Biochemist: The target is an anti-anti-sigma factor from Asanoa, with this sequence: MGTVLVTERDQLGVVVVEVRGDVGATDAADLRAALVRAIRHTDSTQVIVDLRGAGHIEPEGIGAVVAGADVASDSGISMTVREAAPDVAEQLLVAGLPRAQVSPAARV

The starting design is a 76-residue minibinder: MSEEEEESEEELMRRFNEKGQEWWERRMREVAARRGISEEELEEIKRRYRLEGGPFPSSSRFERAVEEFLRRRGRR

The two are predicted to dock like this:
Amino acid sequence: MGTVLVTERDQLGVVVVEVRGDVGATDAADLRAALVRAIRHTDSTQVIVDLRGAGHIEPEGIGAVVAGADVASDSGISMTVREAAPDVAEQLLVAGLPRAQVSPAARV
Amino acid sequence: MSEEEEESEEELMRRFNEKGQEWWERRMREVAARRGISEEELEEIKRRYRLEGGPFPSSSRFERAVEEFLRRRGRR
Repeated sequence: MGTVLVTERDQLGVVVVEVRGDVGATDAADLRAALVRAIRHTDSTQVIVDLRGAGHIEPEGIGAVVAGADVASDSGISMTVREAAPDVAEQLLVAGLPRAQVSPAARV
Repeated sequence: MSEEEEESEEELMRRFNEKGQEWWERRMREVAARRGISEEELEEIKRRYRLEGGPFPSSSRFERAVEEFLRRRGRR
């Protein structure tokens, strides 16, 4: 409800899940479902979570992304996060997402 | 046409929820360690404050349960 999830495939068949807005505790269930579908439907060994438009993410959302990356890895799929604001990127790293899978928004 | 299984969305969601619960268990143990809460005490907190259900208990509910537990322990 407060979060907009946009799913699309790029030219290489990679599913991109774009998160727009804040991810609260009640939004985490929708995020989990979107990530499951992305893992299931990607035509690539990669799924991208794009956080350019994301606001604040509650721990339930952070946990969903980390769990999603773990599930994807078990299925031979690399889930990478891009365009995360610095504080969100730090939350993900502290939560256990490998640094190689986090590309924060470019600044200076 | 292949009948070869692919993990269904339901099965994948189940694995997702298992990983999420493992993540939450690790987080709870880290907080407990920082607060001087033993594993036995953590299990009591989870049981007393009904944090054993579902894959992702509310973080605010857990923090409140920890605070309440520590308050009771300090009354001794």

What is the site like?

Structural biologist: It is mostly helical, with small and hydrophobic residues set among charged ones. All structures and binding outcomes here are computed from models, not measured.

Biochemist: The first step mutates the binder with Leu12Phe/Ser59Lys. What happens?

Structural biologist: Leu12 sits in helix 1 and Ser59 in helix 3, but the starting design has no reliable placement on the target, so their partners are unknown. The variant is predicted to bind more weakly. Its placement is also uncertain, leaving the result unexplained.

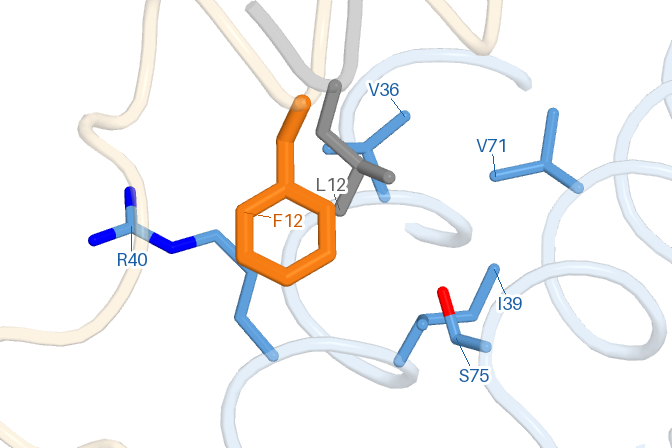
Leu12Phe near target Val36, Ile39 and Arg40, with the old side chain gray, the new one orange and target residues blue. Dashes in these pictures mark polar contacts in a single prediction; the text goes by what most predictions agree on, which may be fewer bonds.

Biochemist: What about Phe16Trp/Phe56Leu?

Structural biologist: Neither Phe16, in helix 1, nor Phe56, in a loop, has contacts I can trust. Predicted binding is weaker, again without a dependable structure to say why. The starting design remains the current lead.

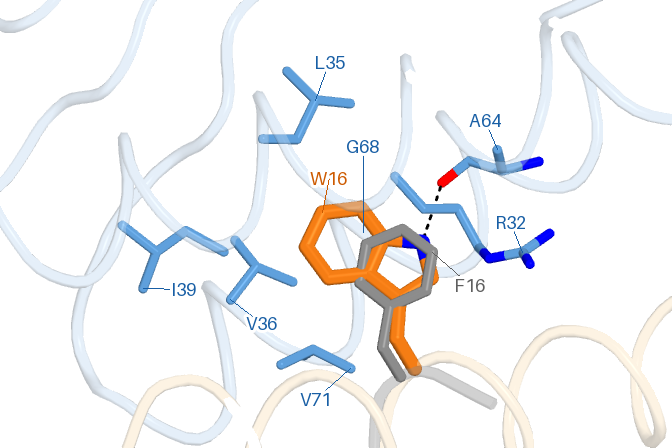
Phe16Trp near target Arg32, Val36 and Val71.

Biochemist: And Glu6Arg/Phe16Tyr/Ser60Lys?

Structural biologist: The original partners are likewise unknown. This design is predicted to bind more tightly and becomes the current lead. Tyr16 nestles among target Arg32, Val36, Ala64, Ala67, Gly68 and Val71, hydrogen bonding to the Ala64 backbone. Arg6, in a loop, hydrogen bonds to the backbone of target Arg40 and Thr42, despite Arg40's like charge. Lys60 grazes target Glu58 and Glu60. No mutation can be credited individually.

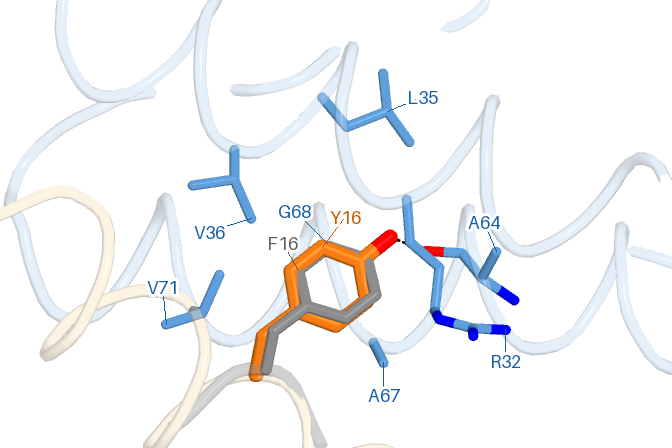
Phe16Tyr among target Arg32, Val36, Ala64 and Val71.

Biochemist: What does Tyr16Val do on its own?

Structural biologist: It removes that ring, with its broad packing and backbone hydrogen bond. The result is predicted to bind more tightly and is carried forward. Val16 touches only target Arg32, Val36 and Val71. Binder Asn17 gains a hydrogen bond to target Arg32, while binder Arg15 and Lys19 lose polar links to target Ser75 and Asp74, respectively. A compact side chain may let the helix seat better.

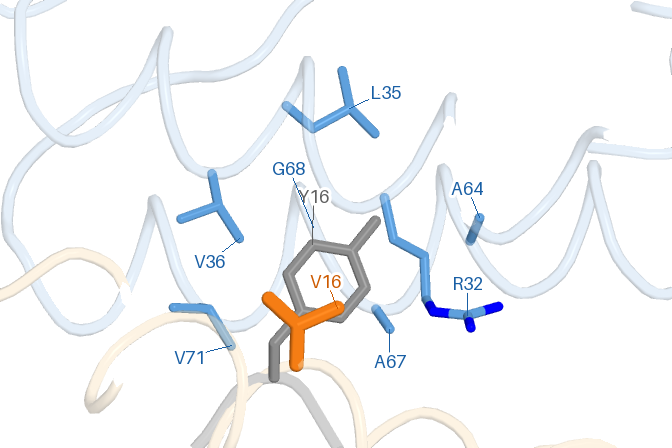
Tyr16Val facing target Arg32, Val36 and Val71.

Biochemist: How does Gly20Ala/Arg27Tyr fare?

Structural biologist: Both lie in helix 1, where Gly20 brushes target Ala67 and Arg27 rests on target Pro59. The pair is predicted to bind far more tightly, giving a new current lead. Ala20 lightly touches target Arg32 and Ala67, and Tyr27 stays on the proline. Alanine may steady the helix, and aromatic rings pack well against proline, but this step cannot separate those effects.

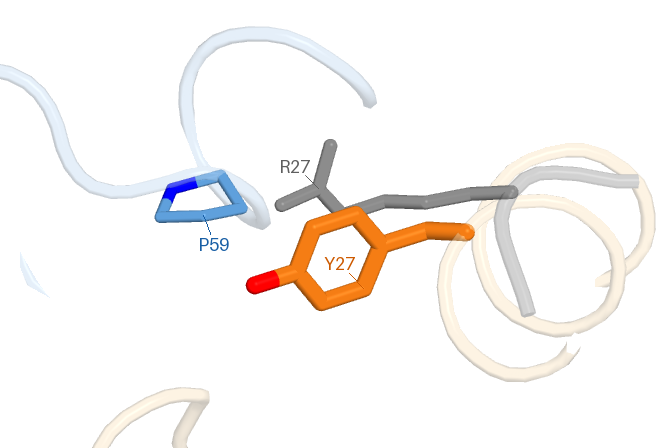
Arg27Tyr beside target Pro59.

Biochemist: Suppose the mutations are Ala20Gly/Arg73His.

Structural biologist: Ala20 has those light contacts, while Arg73, in helix 3, has no lasting partner on the target. The model predicts weaker binding, so neither is kept. Gly20 only brushes target Ala67, and His73 is also unengaged. That points tentatively to glycine's flexibility or missing methyl group.

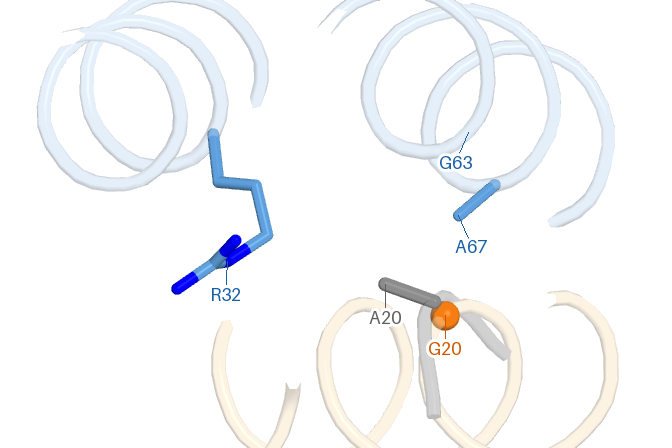
Ala20Gly near target Arg32, Gly63 and Ala67.

Biochemist: What comes of Trp23Val/Ser59His?

Structural biologist: Trp23, in helix 1, covers target Pro59, Ile62, Gly63 and Ala95, and binder Ser59 hydrogen bonds to target Glu58 and Glu60. This variant is predicted to bind more weakly. Val23 reaches only target Gly63 and Val66. His59 keeps the hydrogen bonds, but binder Lys60 loses its salt bridge to target Glu58. Either loss could be responsible.

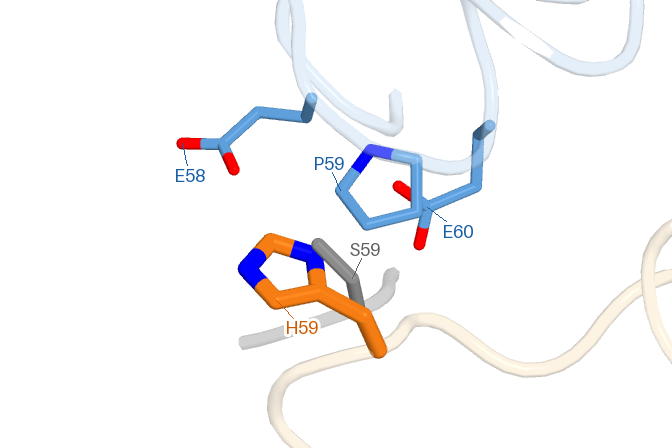
Ser59His beside target Glu58, Pro59 and Glu60.

Biochemist: And the single mutation Glu7Leu?

Structural biologist: Glu7, in a loop, skims target Arg40 and Ser75. Predicted binding is about the same, so the current lead stands. Leu7 makes a backbone hydrogen bond to target Arg40, while binder Arg15 loses its salt bridge to target Asp74, perhaps an even trade.

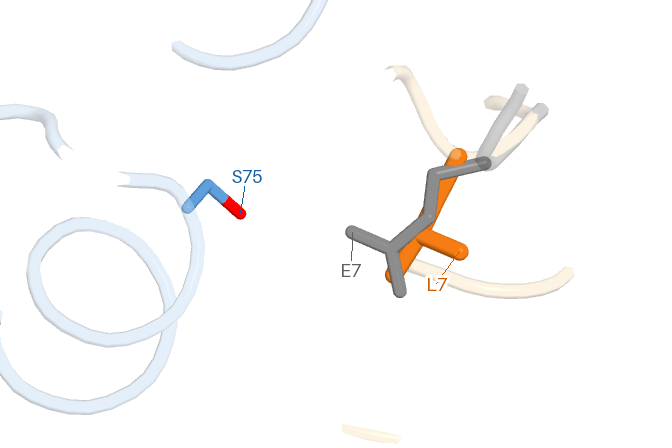
Glu7Leu near target Ser75.

Biochemist: What happens with Tyr27Ala?

Structural biologist: Tyr27 lies against target Pro59. Without the ring, the design is predicted to bind more weakly. Ala27 makes no persistent contact, and since this is the only mutation, packing against the proline probably matters.

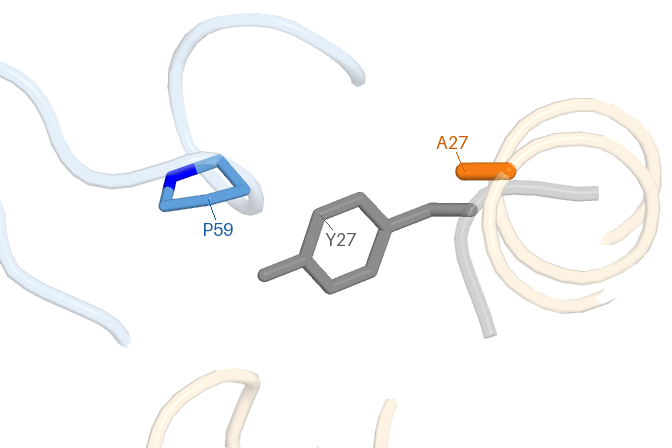
Tyr27Ala beside target Pro59.

Biochemist: The next step is Val16Phe/Ala20Gly/Pro57Glu.

Structural biologist: Val16 sits against target Arg32, Val36 and Val71, Ala20 grazes target Arg32 and Ala67, and loop residue Pro57 grazes target Glu60. The combination is predicted to bind far more weakly. Phe16 touches more of the target, while Gly20 and Glu57 hardly touch it. Binder Asn17 and Ser59 lose hydrogen bonds to target Arg32 and Glu58, respectively. The ring may displace the helix, though glycine, or placing an acid near target Glu60, could also cost something.

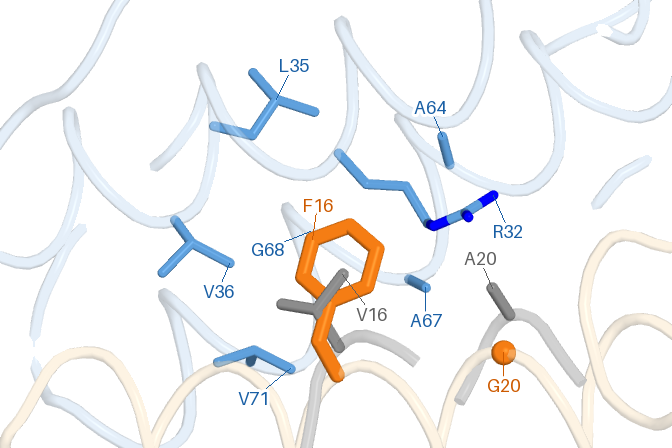
Val16Phe/Ala20Gly opposite target Arg32, Val36, Ala67 and Val71.

Biochemist: How about Met13Arg/Arg15Lys?

Structural biologist: In helix 1, Met13 contacts target Arg32, Ala33 and Val36, while Arg15 lies on target Val71 and pairs with Asp74. The prediction is essentially unchanged, and neither mutation is adopted. Arg13 retains only target Val36, and Lys15 only target Val71. The contacts don't explain why those losses are tolerated.

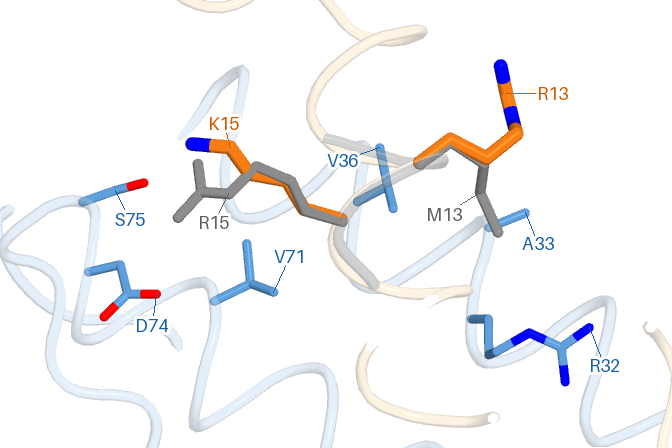
Met13Arg/Arg15Lys near target Arg32, Val36, Val71 and Asp74.

Biochemist: What does Lys19Arg/Ser59Thr give?

Structural biologist: Lys19, in helix 1, leans on target Ala67 and Asp70, and Ser59 bonds to target Glu58 and Glu60. Binding is expected to weaken. Arg19 forms salt bridges with target Asp70 and Asp74, but Thr59 loses the hydrogen bond to target Glu58. Threonine's branched side chain may fit awkwardly, although either mutation could be at fault.

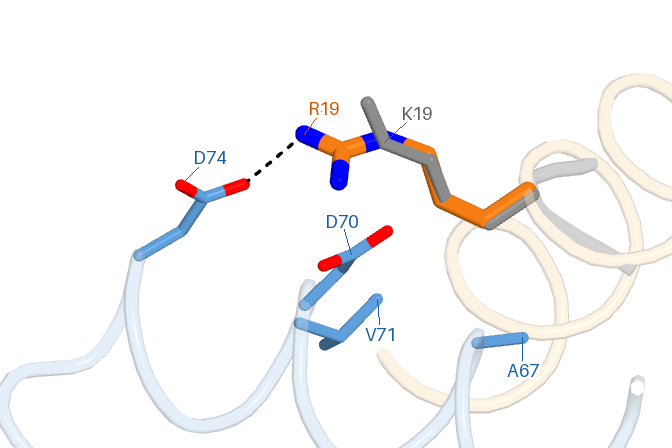
Lys19Arg near target Ala67, Asp70 and Asp74.

Biochemist: And Glu7Gln/Leu12Gly?

Structural biologist: Glu7 skims target Arg40 and Ser75, whereas Leu12 fits against target Val36, Ile39 and Arg40. This design is predicted to bind more weakly. Gln7 has no stable contact, and Gly12 just reaches target Val36. Lost hydrophobic packing and a floppier helix are plausible causes.

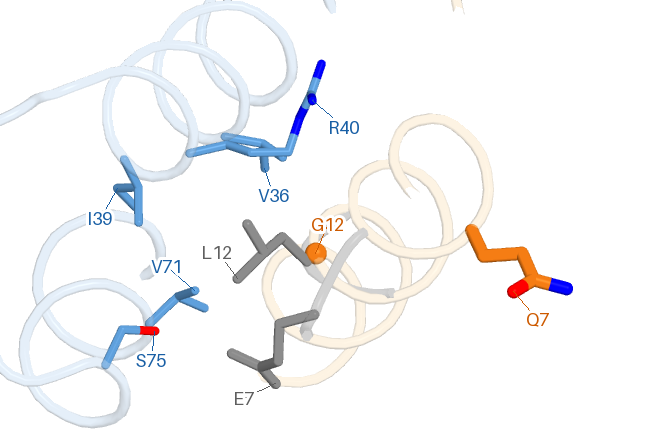
Glu7Gln/Leu12Gly near target Val36, Ile39, Arg40 and Ser75.

Biochemist: What about Leu12Phe/Tyr27Phe?

Structural biologist: Leu12 occupies that same patch, and Tyr27 meets target Pro59. Weaker binding is predicted here too. Both phenylalanines keep the old partners, and Phe12 adds target Val71, but binder Glu9 loses its hydrogen bond to target His41. Extra bulk at position 12 or the missing hydroxyl at 27 might account for it.

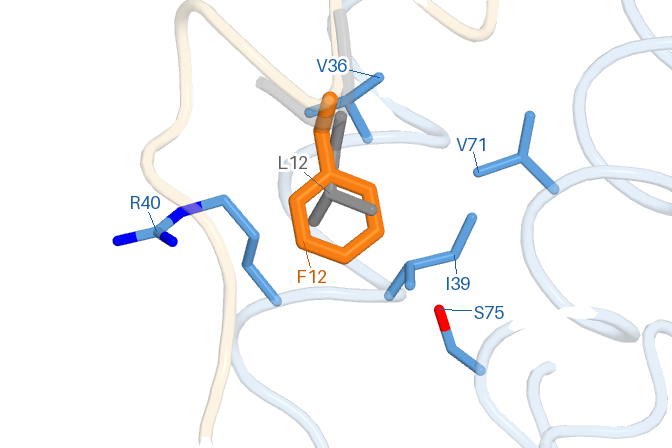
Leu12Phe among target Val36, Ile39, Arg40 and Val71.

Biochemist: How does Arg15Met/Arg26Leu compare?

Structural biologist: Arg15 engages target Val71 and Asp74, while Arg26, further along helix 1, brushes target Ala95. The variant is predicted to bind more weakly. Met15 keeps the valine contact but cannot form the salt bridge, Leu26 has no regular partner, and binder Glu9 lets go of target Arg40 and His41. Other steps lose that bridge without a predicted penalty, so it is unlikely to be the whole explanation.

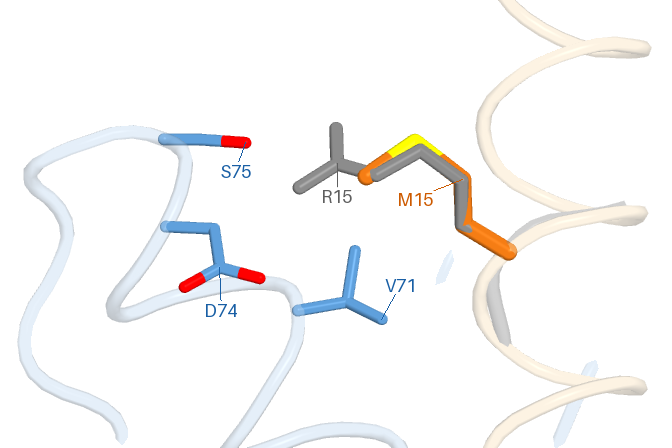
Arg15Met beside target Val71, Asp74 and Ser75.

Biochemist: What is the effect of Val16Gln?

Structural biologist: Val16 is tucked against target Arg32, Val36 and Val71. With glutamine, modelled binding is weaker, so valine stays. Gln16 keeps those partners, adds target Ala67 and hydrogen bonds to the target's Ala64 backbone. As with tyrosine, extra contacts don't beat valine, suggesting that this largely nonpolar spot prefers a compact hydrophobic residue.

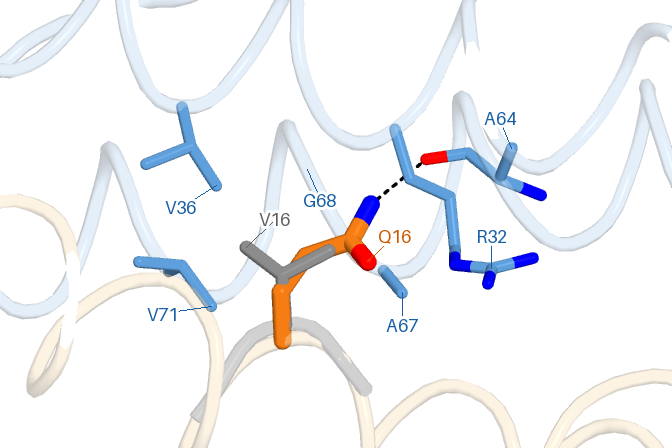
Val16Gln among target Arg32, Val36, Ala64 and Val71.

Biochemist: And Ala20Phe/Glu22Arg?

Structural biologist: Ala20 only grazes target Arg32 and Ala67, and Glu22, on the same helix, makes no sustained contact. This design is predicted to bind more tightly and becomes the current lead. Phe20 spreads over target Arg32, Glu60, Gly63 and Ala64, while Arg22 stays unengaged. Binder Glu3, Glu9 and Lys19 also gain contacts with target Arg40, Val36 and Asp74, respectively. The ring probably fills room left by the target's small glycine and alanine, though a contribution from Arg22 cannot be excluded.

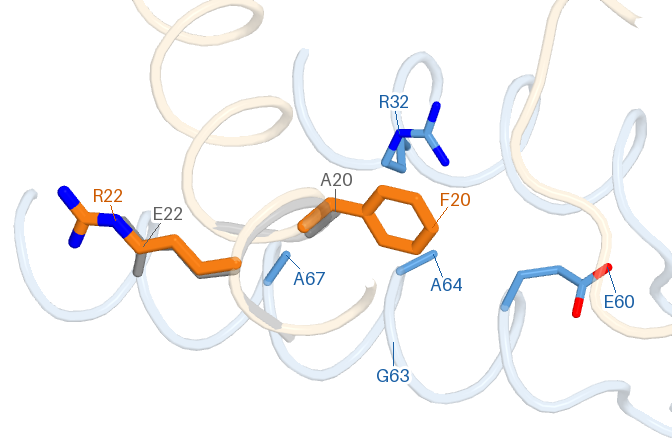
Ala20Phe/Glu22Arg with target Arg32, Glu60, Gly63 and Ala64.

Biochemist: What happens with Arg6Asn/Trp23Leu?

Structural biologist: Arg6 bonds to the backbone of target Arg40 and Thr42, and Trp23 now covers target Pro59, Glu60 and Gly63. Predicted binding holds about level, and the current lead is retained. Asn6 merely brushes target Arg40, to which binder Glu3 loses its bond, while Leu23 settles on target Gly63, Val66 and Ala67. That alternative packing may offset the losses.

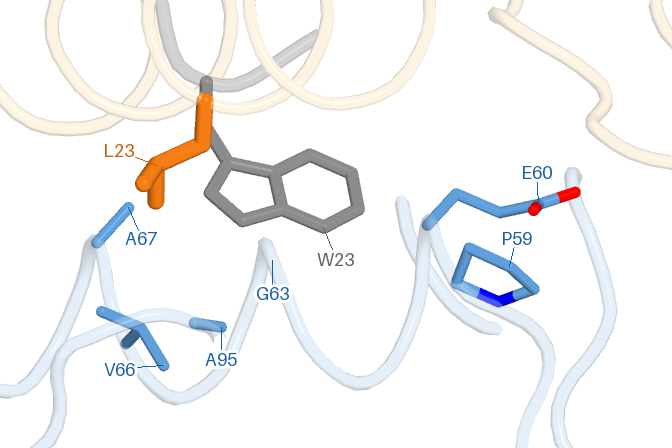
Trp23Leu near target Pro59, Gly63, Val66 and Ala67.

Biochemist: How about Pro57His?

Structural biologist: Pro57 lightly touches target Ala25 and Glu60. There is no appreciable change in predicted binding, so proline stays. His57 makes the same glancing contacts, though binder Glu3 and Phe56 lose contacts with target Arg40 and Ala29, respectively. This loop position seems peripheral.

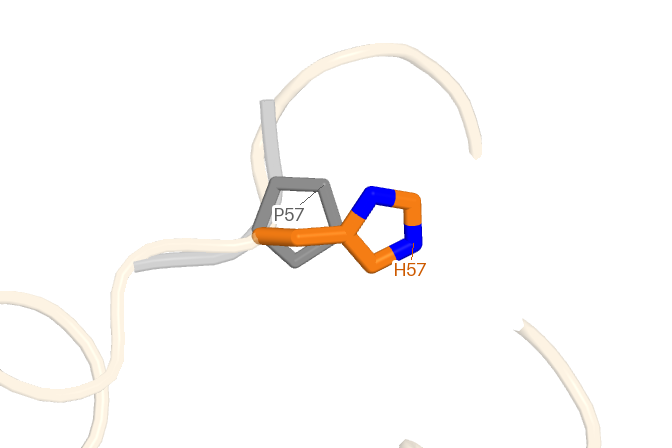
Pro57His, with no target residue close enough to be drawn.

Biochemist: Which design comes out best overall?

Structural biologist: The one carrying Glu6Arg/Phe16Val/Gly20Phe/Glu22Arg/Arg27Tyr/Ser60Lys. It has a confidently modelled interface and is predicted to bind far more tightly than the start. Its sequence is: MSEEERESEEELMRRVNEKFQRWWERYMREVAARRGISEEELEEIKRRYRLEGGPFPSSKRFERAVEEFLRRRGRR

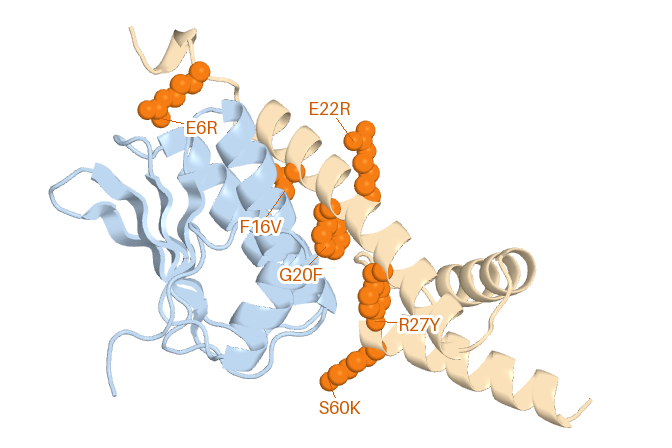
The whole final complex, with the target pale blue, the binder pale orange and side chains that differ from the start as orange spheres.

Biochemist: So what does this target want from a binder?

Structural biologist: The predictions favor a helix with a hydrophobic face sized to the surface beneath it. Binder Leu12 and compact Val16 suit the patch around target Val36, Phe20 covers target Gly63 and Ala64, and Tyr27 rests on target Pro59. Binder position 23 seems to need a sizeable hydrophobic residue, tryptophan or perhaps leucine.

Around that face, the favored design matches polar groups: binder Asn17 with target Arg32, binder Arg15 and Lys19 with the target's Asp70 and Asp74 patch, and binder Ser59 and Lys60 with the target's Glu58 and Glu60 patch.

The predictions argue against bulky or polar residues at binder position 16 and alanine at 27. Less certainly, because those mutations come in combinations, they disfavor glycine at 12 or 20, phenylalanine at 12, valine at 23 and larger replacements for Ser59. They favor side chains that fit over those that simply touch more of the target.